Side-chain replacements in a nanobody modelled against a YtkA-like protein

The target was a YtkA-like domain-containing protein from Epsilonproteobacteria, modelled with this sequence: MKKIASMLLFLFLIGSTLQGAGFEKHGQVGDLHIDITSKKSLVKGLNDLTIQITKDGKYLNDAKVIFKVFMPQMPGMPYMEDKKKAKFIKDGKYIVKVNFSMRGTWQIRVYITTKDGEKYLYKSSVNI

The starting nanobody (VHH), numbered sequentially rather than by an antibody scheme, was: EVQLVESGGGLVQAGGSLRLSCVASGITLGNYELAWYRQPPGNERDWVATIMDDLKIYADSVKGRFTVSRDNAKNTLYLQMNSLEPEDTATYYCWDERRGIWGQGTLVTVSS

The two are predicted to dock like this:
């Protein structure tokens, strides 16, 4: 409660700033809750992202997390991808540095393998 | 030109099995992310399974019954479907995420 309440309050205060407002995306896949955040709005180029994962209200600390962003190949627009293994730090949080090499709509794929071998694929998108 | 061609669909009784193939031409599949989708009659395409490198991930509705695999020597993606149910009736498509292309589809009909 306190950690979640403090996080929400902190994000609310950050969300009222002008440029450089934080990014957040909340999702669920199966019995996982996934929060993807950044201290700054996402920009073309390198971005630091934090992925926080909980399962049944508990932090998921021992997962393998692969974070991929891509744009499909289209006429006049080449395929672009950045795929990284996110590094666990603590409290279900995994960090990754991701390159959005151009503006536009990027697809997000988060591949999660738990210690017991369960596998999840979270799908989303973001405009840069 | 890159082409994906599915085969192996057909009519099968509930509880039966089918193996779908997706053969690529004009490219080598390699370790590219590939997926199976299905479109039930009158509905939108639904994701079924994804393979990326050695990672295999399934929709909840098919976990434990379907297996995705890849044979790079044959440039082929497979979907082994076991314990088929009438709700598995659909046109099945393979999807190359990198190139944004679909195969033509293969129809699977599961009768009760």
């Amino acid at each position: 409660m306190k950690k979640i309440a403090s996080m929400l309050l902190f994000l609310f205060l950050i969300g009222s700033t002008l440029q450089g407002a934080g990014f957040e995306k909340h999702g669920q896949v199966g019995d996982l809750h996934i929060d993807i955040t950044s201290k700054k709005s996402l920009v073309k180029g390198l971005n630091d992202l934090t992925i926080q994962i909980t399962k049944d209200g508990k932090y998921l600390n021992d997962a393998k997390v692969i974070f991929k962003v891509f744009m499909p190949q289209m006429p006049g627009m080449p395929y672009m991808e950045d795929k990284k293994k996110a590094k666990f730090i603590k409290d279900g949080k995994y960090i990754v540095k991701v390159n959005f090499s151009m503006r536009g709509t990027w697809q997000i794929r988060v591949y999660i393998t738990t210690k017991d071998g369960e596998k999840y694929l979270y799908k989303s998108s973001v405009n840069i | 030109e890159v082409q994906l061609v599915e085969s192996g669909g057909g009519l099968v009784q509930a509880g039966g099995s089918l193996r779908l193939s997706c053969v690529a031409s004009g490219i080598t599949l390699g370790n590219y992310e590939l997926a199976w989708y299905r479109q039930p009659p009158g509905n939108e395409r639904d994701w079924v399974a994804t393979i990326m490198d050695d990672l295999k991930i399934y929709a909840d509705s098919v976990k434990g019954r379907f297996t995705v695999s890849r044979d790079n020597a044959k440039n082929t993606l497979y979907l082994q479907m076991n314990s088929l149910e009438p709700e598995d009736t659909a046109t099945y498509y393979c999807w190359d995420e990198r190139r944004g292309i679909w195969g033509q589809g293969t129809l699977v009909t599961v009768s009760s």

All structures and binding effects described here were predicted by computation, and none was measured.

The first variant carried Glu33→Lys in the nanobody's CDR1, and the modelled interface deteriorated relative to the template, the best design up to that point. Glu33 had formed a salt bridge with target Lys68, and had both hydrogen-bonded to and rested against target Tyr111. The variant could not be placed reliably on the target, probably because the charge reversal turned attraction to Lys68 into repulsion.

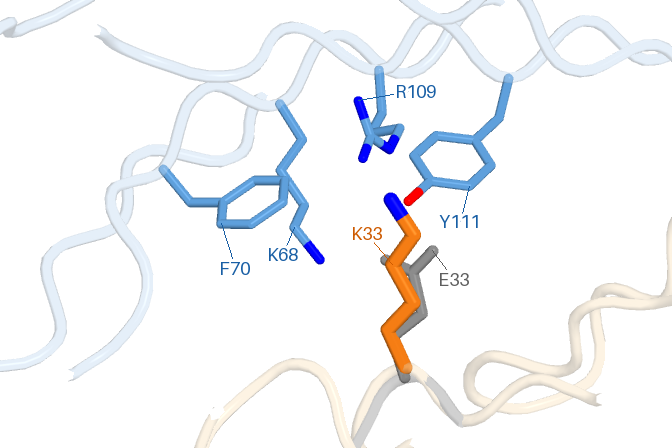
Glu33→Lys overlaid on the template's pose, with the old side chain in gray, the new one in orange, and target Lys68, Phe70, Arg109 and Tyr111 in blue. Throughout, dashed lines are the polar contacts of just the one model drawn; the text follows the consensus of the predictions, so the two can differ.

Glu97→Trp, in CDR3, was computed to be unfavorable. The glutamate had paired with target Lys68 and Arg109 while lying against target Phe70. Tryptophan offers a large aromatic surface but no negative charge, and the absence of a dependable pose suggested that it could not stand in for those salt bridges.

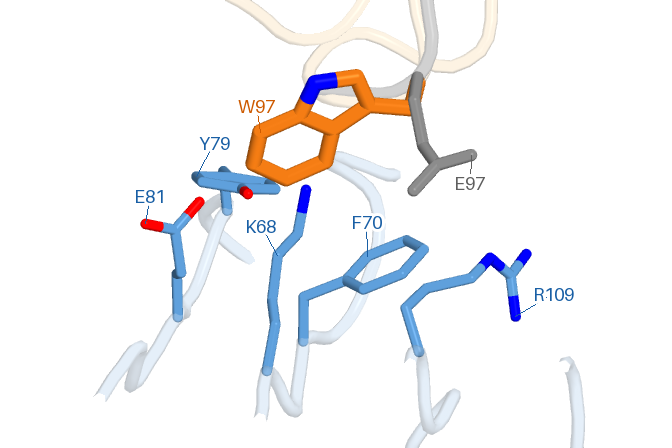
Glu97→Trp overlaid on the template's pose, near target Lys68, Phe70 and Arg109.

With Arg98→Ile, also in CDR3, the modelled interface deteriorated. Arg98 had lain against target Tyr79 and shared a backbone-to-backbone hydrogen bond with target Gln73. Isoleucine retains the backbone groups, so the variant's uncertain placement may have reflected poorer coverage of the tyrosine ring or a shift in the loop.

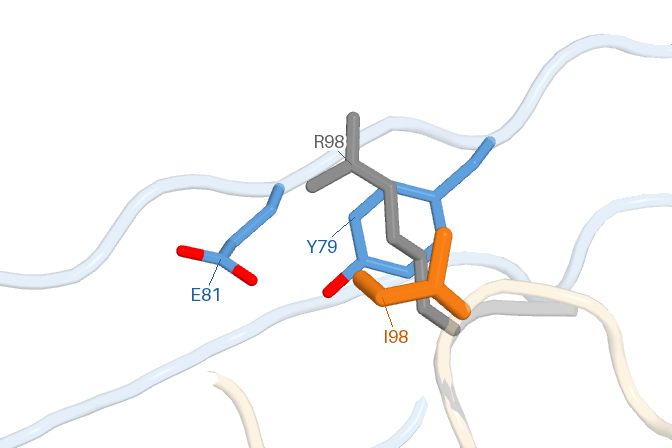
Arg98→Ile overlaid on the template's pose, beside target Tyr79 and Glu81.

Glu97→Tyr was computed to be unfavorable as well, and no binding mode emerged clearly. Tyrosine can form hydrogen bonds through its hydroxyl, but like tryptophan it is bulky and neutral. It was presumably a poor substitute for a carboxylate facing target Lys68 and Arg109.

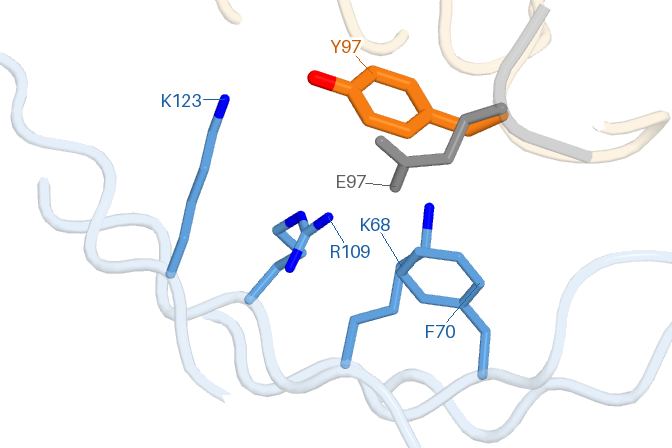
Glu97→Tyr overlaid on the template's pose, among target Lys68, Phe70, Arg109 and Lys123.

The modelled interface deteriorated with Leu55→Val in CDR2. Leu55 had nestled against target Tyr111 and Lys119, whose ring and long aliphatic stem suit a hydrophobic partner. Valine is one carbon shorter and may not have reached them, although the variant's pose was too uncertain to confirm this.

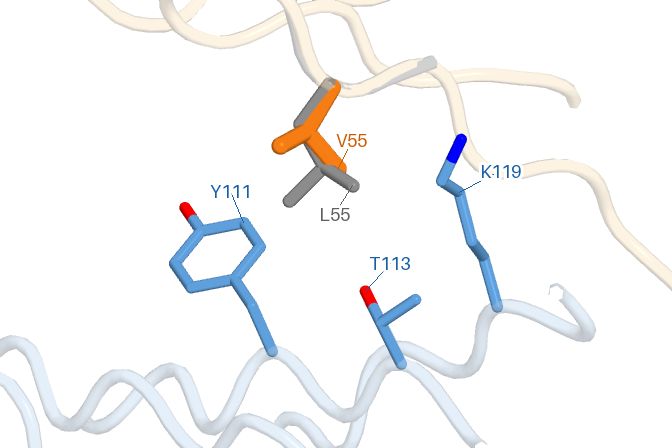
Leu55→Val beside target Tyr111, Thr113 and Lys119.

Glu33→Gln was computed to be unfavorable and left the complex poorly defined. Glutamine keeps nearly the shape of glutamate and could in principle still hydrogen-bond to target Tyr111, but it cannot form the salt bridge to target Lys68. Together with the lysine variant, this pointed to a need for negative charge at binder position 33.

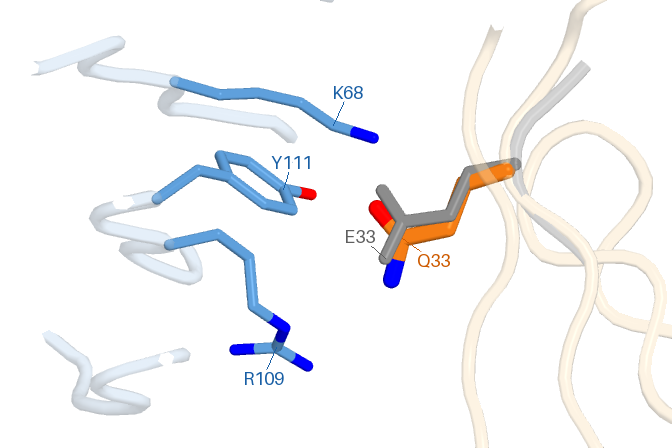
Glu33→Gln overlaid on the template's pose, near target Lys68, Arg109 and Tyr111.

The next variant combined Asp53→Pro in CDR2 with Glu97→Thr, and the modelled interface deteriorated. Asp53 had only grazed target Lys83, whereas Glu97 had held salt bridges to target Lys68 and Arg109. No trustworthy pose was obtained. Removal of the charge at position 97 was a plausible cause, but proline could also have distorted CDR2, and the effects could not be separated.

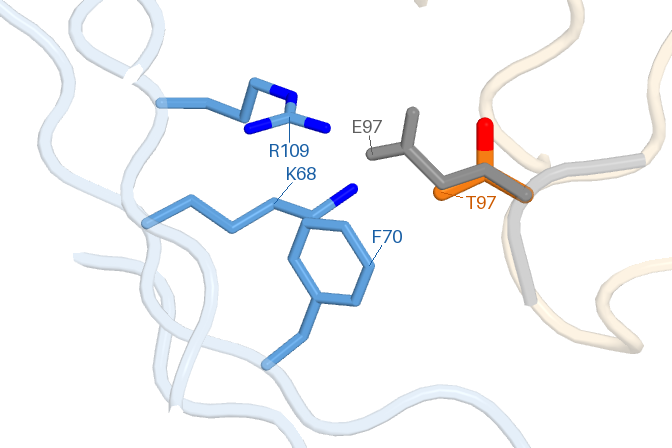
Glu97→Thr overlaid on the template's pose, facing target Lys68, Phe70 and Arg109.

Thr50→Met together with Asp53→Gln, both in CDR2, was computed to be unfavorable. Thr50 had sat against target Leu121, where the longer methionine may have lacked room, while glutamine removed a negative charge near target Lys83. Either could have accounted for the variant's failure to settle in a definite position.

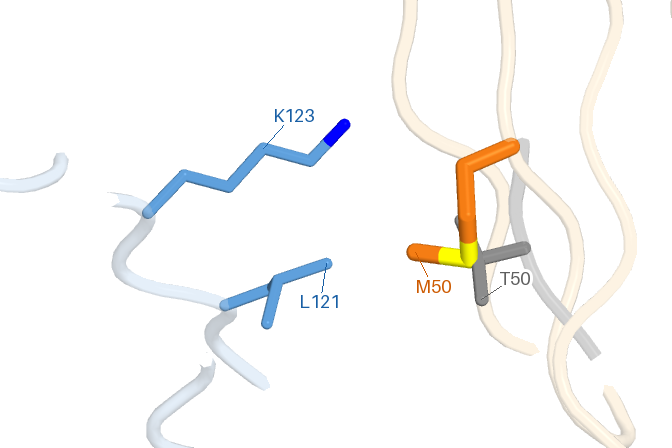
Thr50→Met near target Leu121 and Lys123.

Ile57→Val, in CDR2, left the modelled interface essentially unchanged. Ile57 had contacted target Tyr111, Lys119, Tyr120 and Leu121, and valine kept all of these except Tyr111. A slightly smaller branched hydrophobic side chain therefore appeared sufficient for this stretch of strand. The template retained isoleucine.

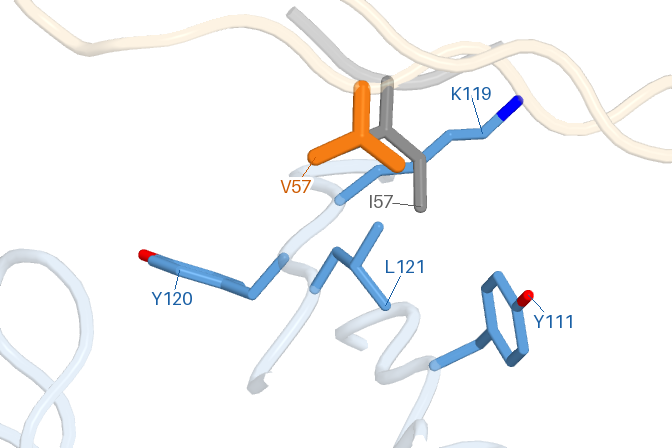
Ile57→Val with target Tyr111, Lys119, Tyr120 and Leu121.

When Glu33→Tyr was paired with Arg98→Phe, the modelled interface deteriorated. The replacements removed the carboxylate that had engaged target Lys68 and Tyr111 and the arginine that had covered target Tyr79. Aromatic rings can stack with tyrosines, but no convincing pose resulted. Other replacements at each position had been unfavorable alone, so both may have contributed.

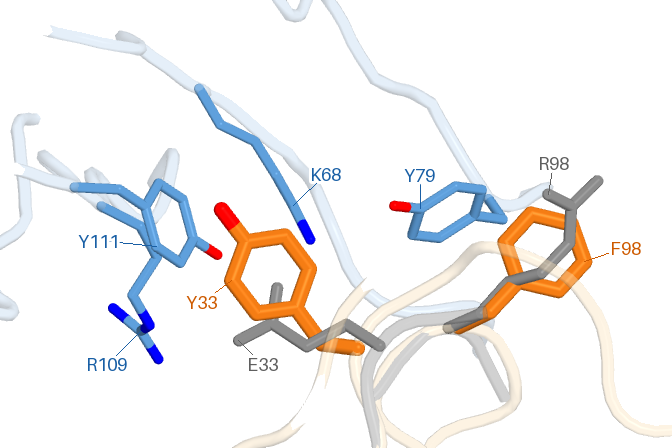
Glu33→Tyr and Arg98→Phe overlaid on the template's pose, with target Lys68, Tyr79, Arg109 and Tyr111.

Met52→Leu, in CDR2, was computed to be unfavorable. Met52 had fitted against target Lys83 and Tyr111, and the leucine variant had no well-determined placement. Since both residues are hydrophobic and similar in volume, the difference probably lay in shape, methionine being unbranched and more flexible.

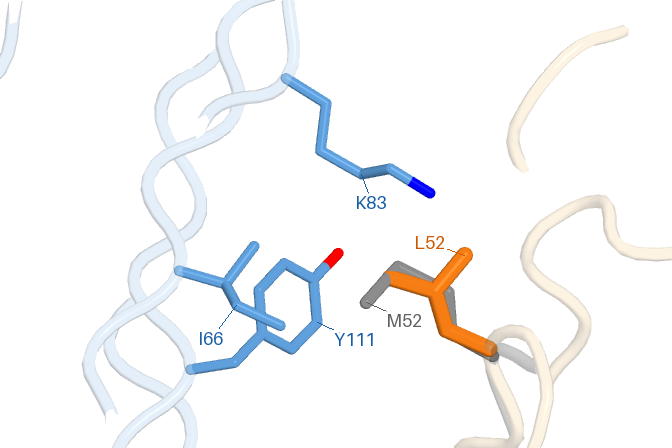
Met52→Leu near target Ile66, Lys83 and Tyr111.

With Lys56→Thr, in CDR2, the modelled interface improved. Both the old and the new side chain made only marginal contact with target Lys119, and binder Glu97 lost its salt bridge to target Lys68, so the contacts did not explain the gain. Removing a positive charge near a target lysine may have eased repulsion. This variant became the template.

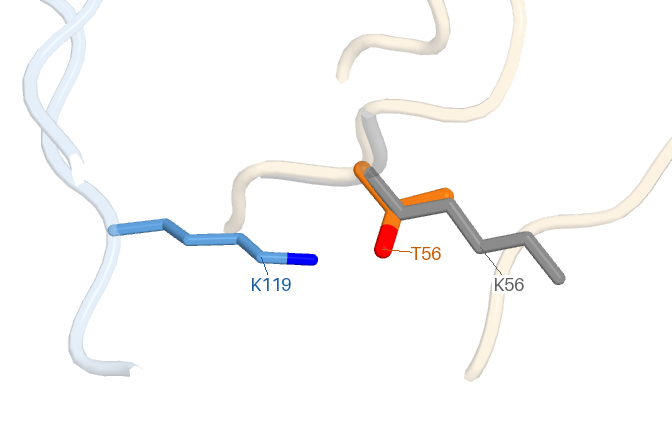
Lys56→Thr beside target Lys119.

On the new template, Ile57→Ala was computed to be strongly unfavorable, and the nanobody could no longer be positioned with confidence. Valine had earlier preserved contact with target Lys119, Tyr120 and Leu121. The methyl group of alanine was probably too small to do so, suggesting a lower limit on hydrophobic bulk at this position.

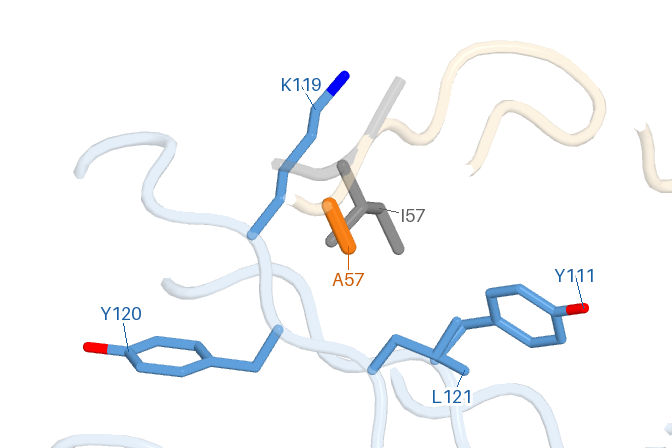
Ile57→Ala facing target Tyr111, Lys119, Tyr120 and Leu121.

The modelled interface deteriorated sharply with Thr50→Met and Thr56→Trp. Both replacements enlarged small CDR2 residues, one adjoining target Leu121 and the other just within reach of target Lys119. Crowding could explain the unresolved pose. Met50 had now appeared in two unfavorable variants, but never alone, so its own effect remained unknown.

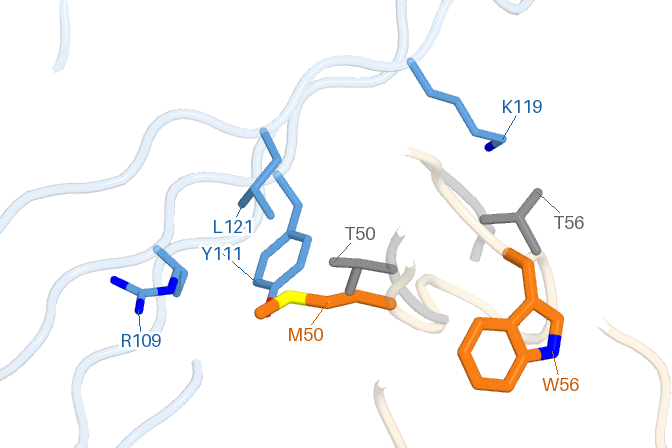
Thr50→Met and Thr56→Trp near target Arg109, Tyr111, Lys119 and Leu121.

Arg99→Asp, in CDR3, was computed to be unfavorable and gave no reliable complex. Arg99 had merely brushed target Gln73, which did little to explain the result. A short acidic side chain may have altered the loop or lost access to the glutamine, and negative charge was evidently not useful everywhere on the binder.

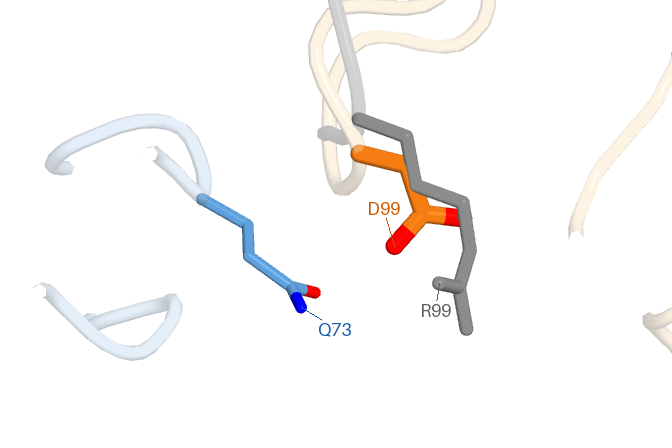
Arg99→Asp near target Gln73.

With Arg98→Gln, the modelled interface deteriorated and the pose became uncertain. Glutamine, like isoleucine and phenylalanine before it, kept the backbone groups that had bonded to target Gln73. All of them lacked arginine's reach and its flat, positively charged tip, which may have suited target Tyr79 and the nearby target Glu81.

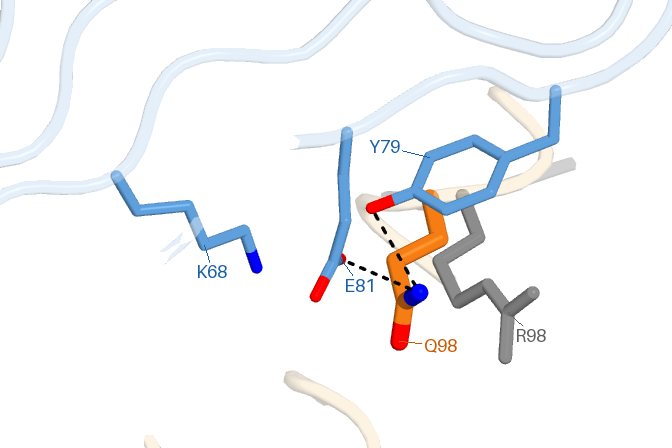
Arg98→Gln near target Lys68, Tyr79 and Glu81.

Glu97→Ile was computed to be strongly unfavorable. In this template Glu97 contacted target Phe70 and formed a salt bridge with target Arg109. Isoleucine might have suited the phenyl ring but offered nothing to the arginine, and no credible pose was found. As with the other neutral replacements here, loss of the carboxylate was the likely explanation.

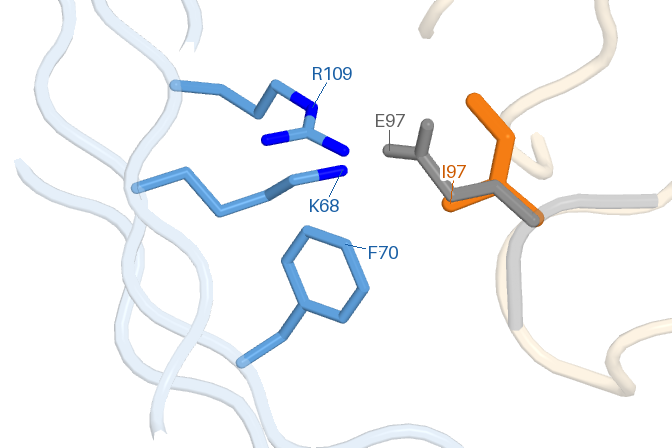
Glu97→Ile overlaid on the template's pose, with target Lys68, Phe70 and Arg109.

The modelled interface improved with Gly100→Gln in CDR3. Glycine had made no persistent contact with the target, whereas glutamine reached the ring of Pro72 in a target loop. Elsewhere, binder Met52 gained contact with target Lys68, and framework Trp47 lost its contacts with target Leu121 and Lys123. The added surface against Pro72, perhaps with a less flexible CDR3, apparently outweighed that loss. Gln100 joined Thr56 in the template.

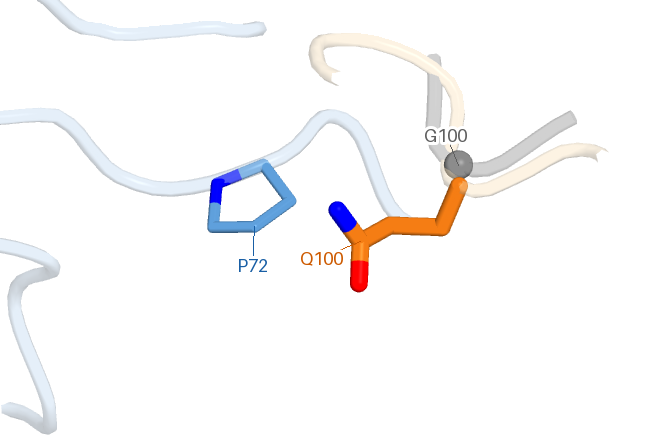
Gly100→Gln beside target Pro72.

Tyr32→Ala in CDR1, combined with Glu97→Asp, was computed to be strongly favorable, and the variant became the template. Alanine gave up the contact that Tyr32 had made with target Tyr79. Asp97 no longer touched target Phe70, but it kept the salt bridge to target Arg109 and added one to target Lys123. Binder Glu33 switched its salt bridge from target Lys68 to Lys123, and binder Met52 lost contact with target Lys68 and Lys83. Aspartate was the only replacement tried at position 97 that preserved the charge, and the gain may have come from both carboxylates converging on Lys123. Removing the bulky tyrosine could also have permitted this rearrangement, so neither replacement could be credited alone.

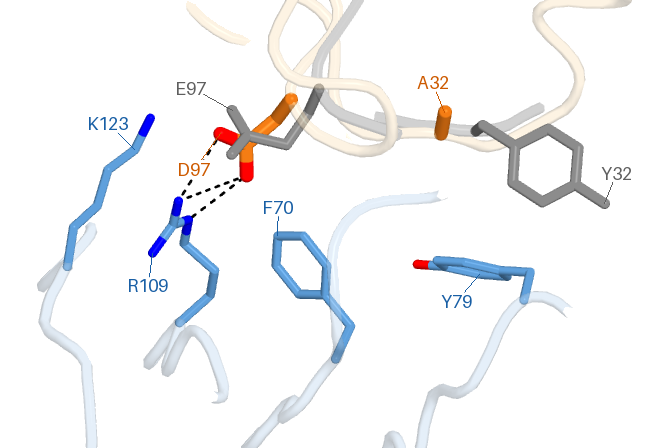
Tyr32→Ala and Glu97→Asp with target Phe70, Tyr79, Arg109 and Lys123.

This variant was the best overall, carrying Tyr32→Ala, Lys56→Thr, Glu97→Asp and Gly100→Gln. Its interface was predicted with confidence and was computed to be far more favorable than that of the starting nanobody. Its sequence was: EVQLVESGGGLVQAGGSLRLSCVASGITLGNAELAWYRQPPGNERDWVATIMDDLTIYADSVKGRFTVSRDNAKNTLYLQMNSLEPEDTATYYCWDDRRQIWGQGTLVTVSS

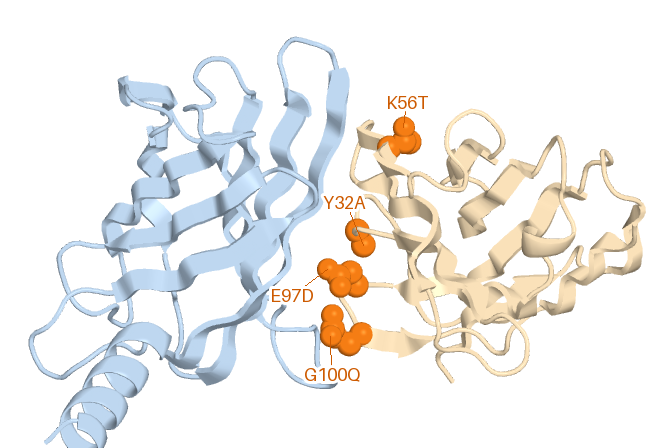
The whole final complex, with the target in pale blue, the nanobody in pale orange and the side chains that differ from the start as orange spheres.

Taken together, the predictions favored a binder that met the basic residues on the target's strands with well-placed carboxylates. In the final model, binder Asp97 paired with target Arg109 and Lys123, and binder Glu33 paired with Lys123 while hydrogen-bonding to target Tyr111. Salt bridges from binder Asp53 to target Lys83 and from framework Lys63 to target Glu118 were also present, although neither was tested in isolation.

Beside these charges, the predictions favored closely fitted side chains in CDR2: methionine at position 52 against target Ile66 and Tyr111, leucine at 55 against Tyr111 and Lys119, and isoleucine or valine at 57 along Lys119, Tyr120 and Leu121. Threonine was retained at position 50, against target Leu121, and was preferred to lysine at 56. At the target's loops, they favored binder Arg98 on Tyr79 with its backbone bonded to Gln73, Arg99 hydrogen-bonded to Gln73, and Gln100 against Pro72. They argued against removing the negative charge at binder position 33 or 97, replacing the arginine at 98 or 99, introducing leucine at 52, shortening Leu55, reducing position 57 to alanine, or enlarging positions 50 and 56 together.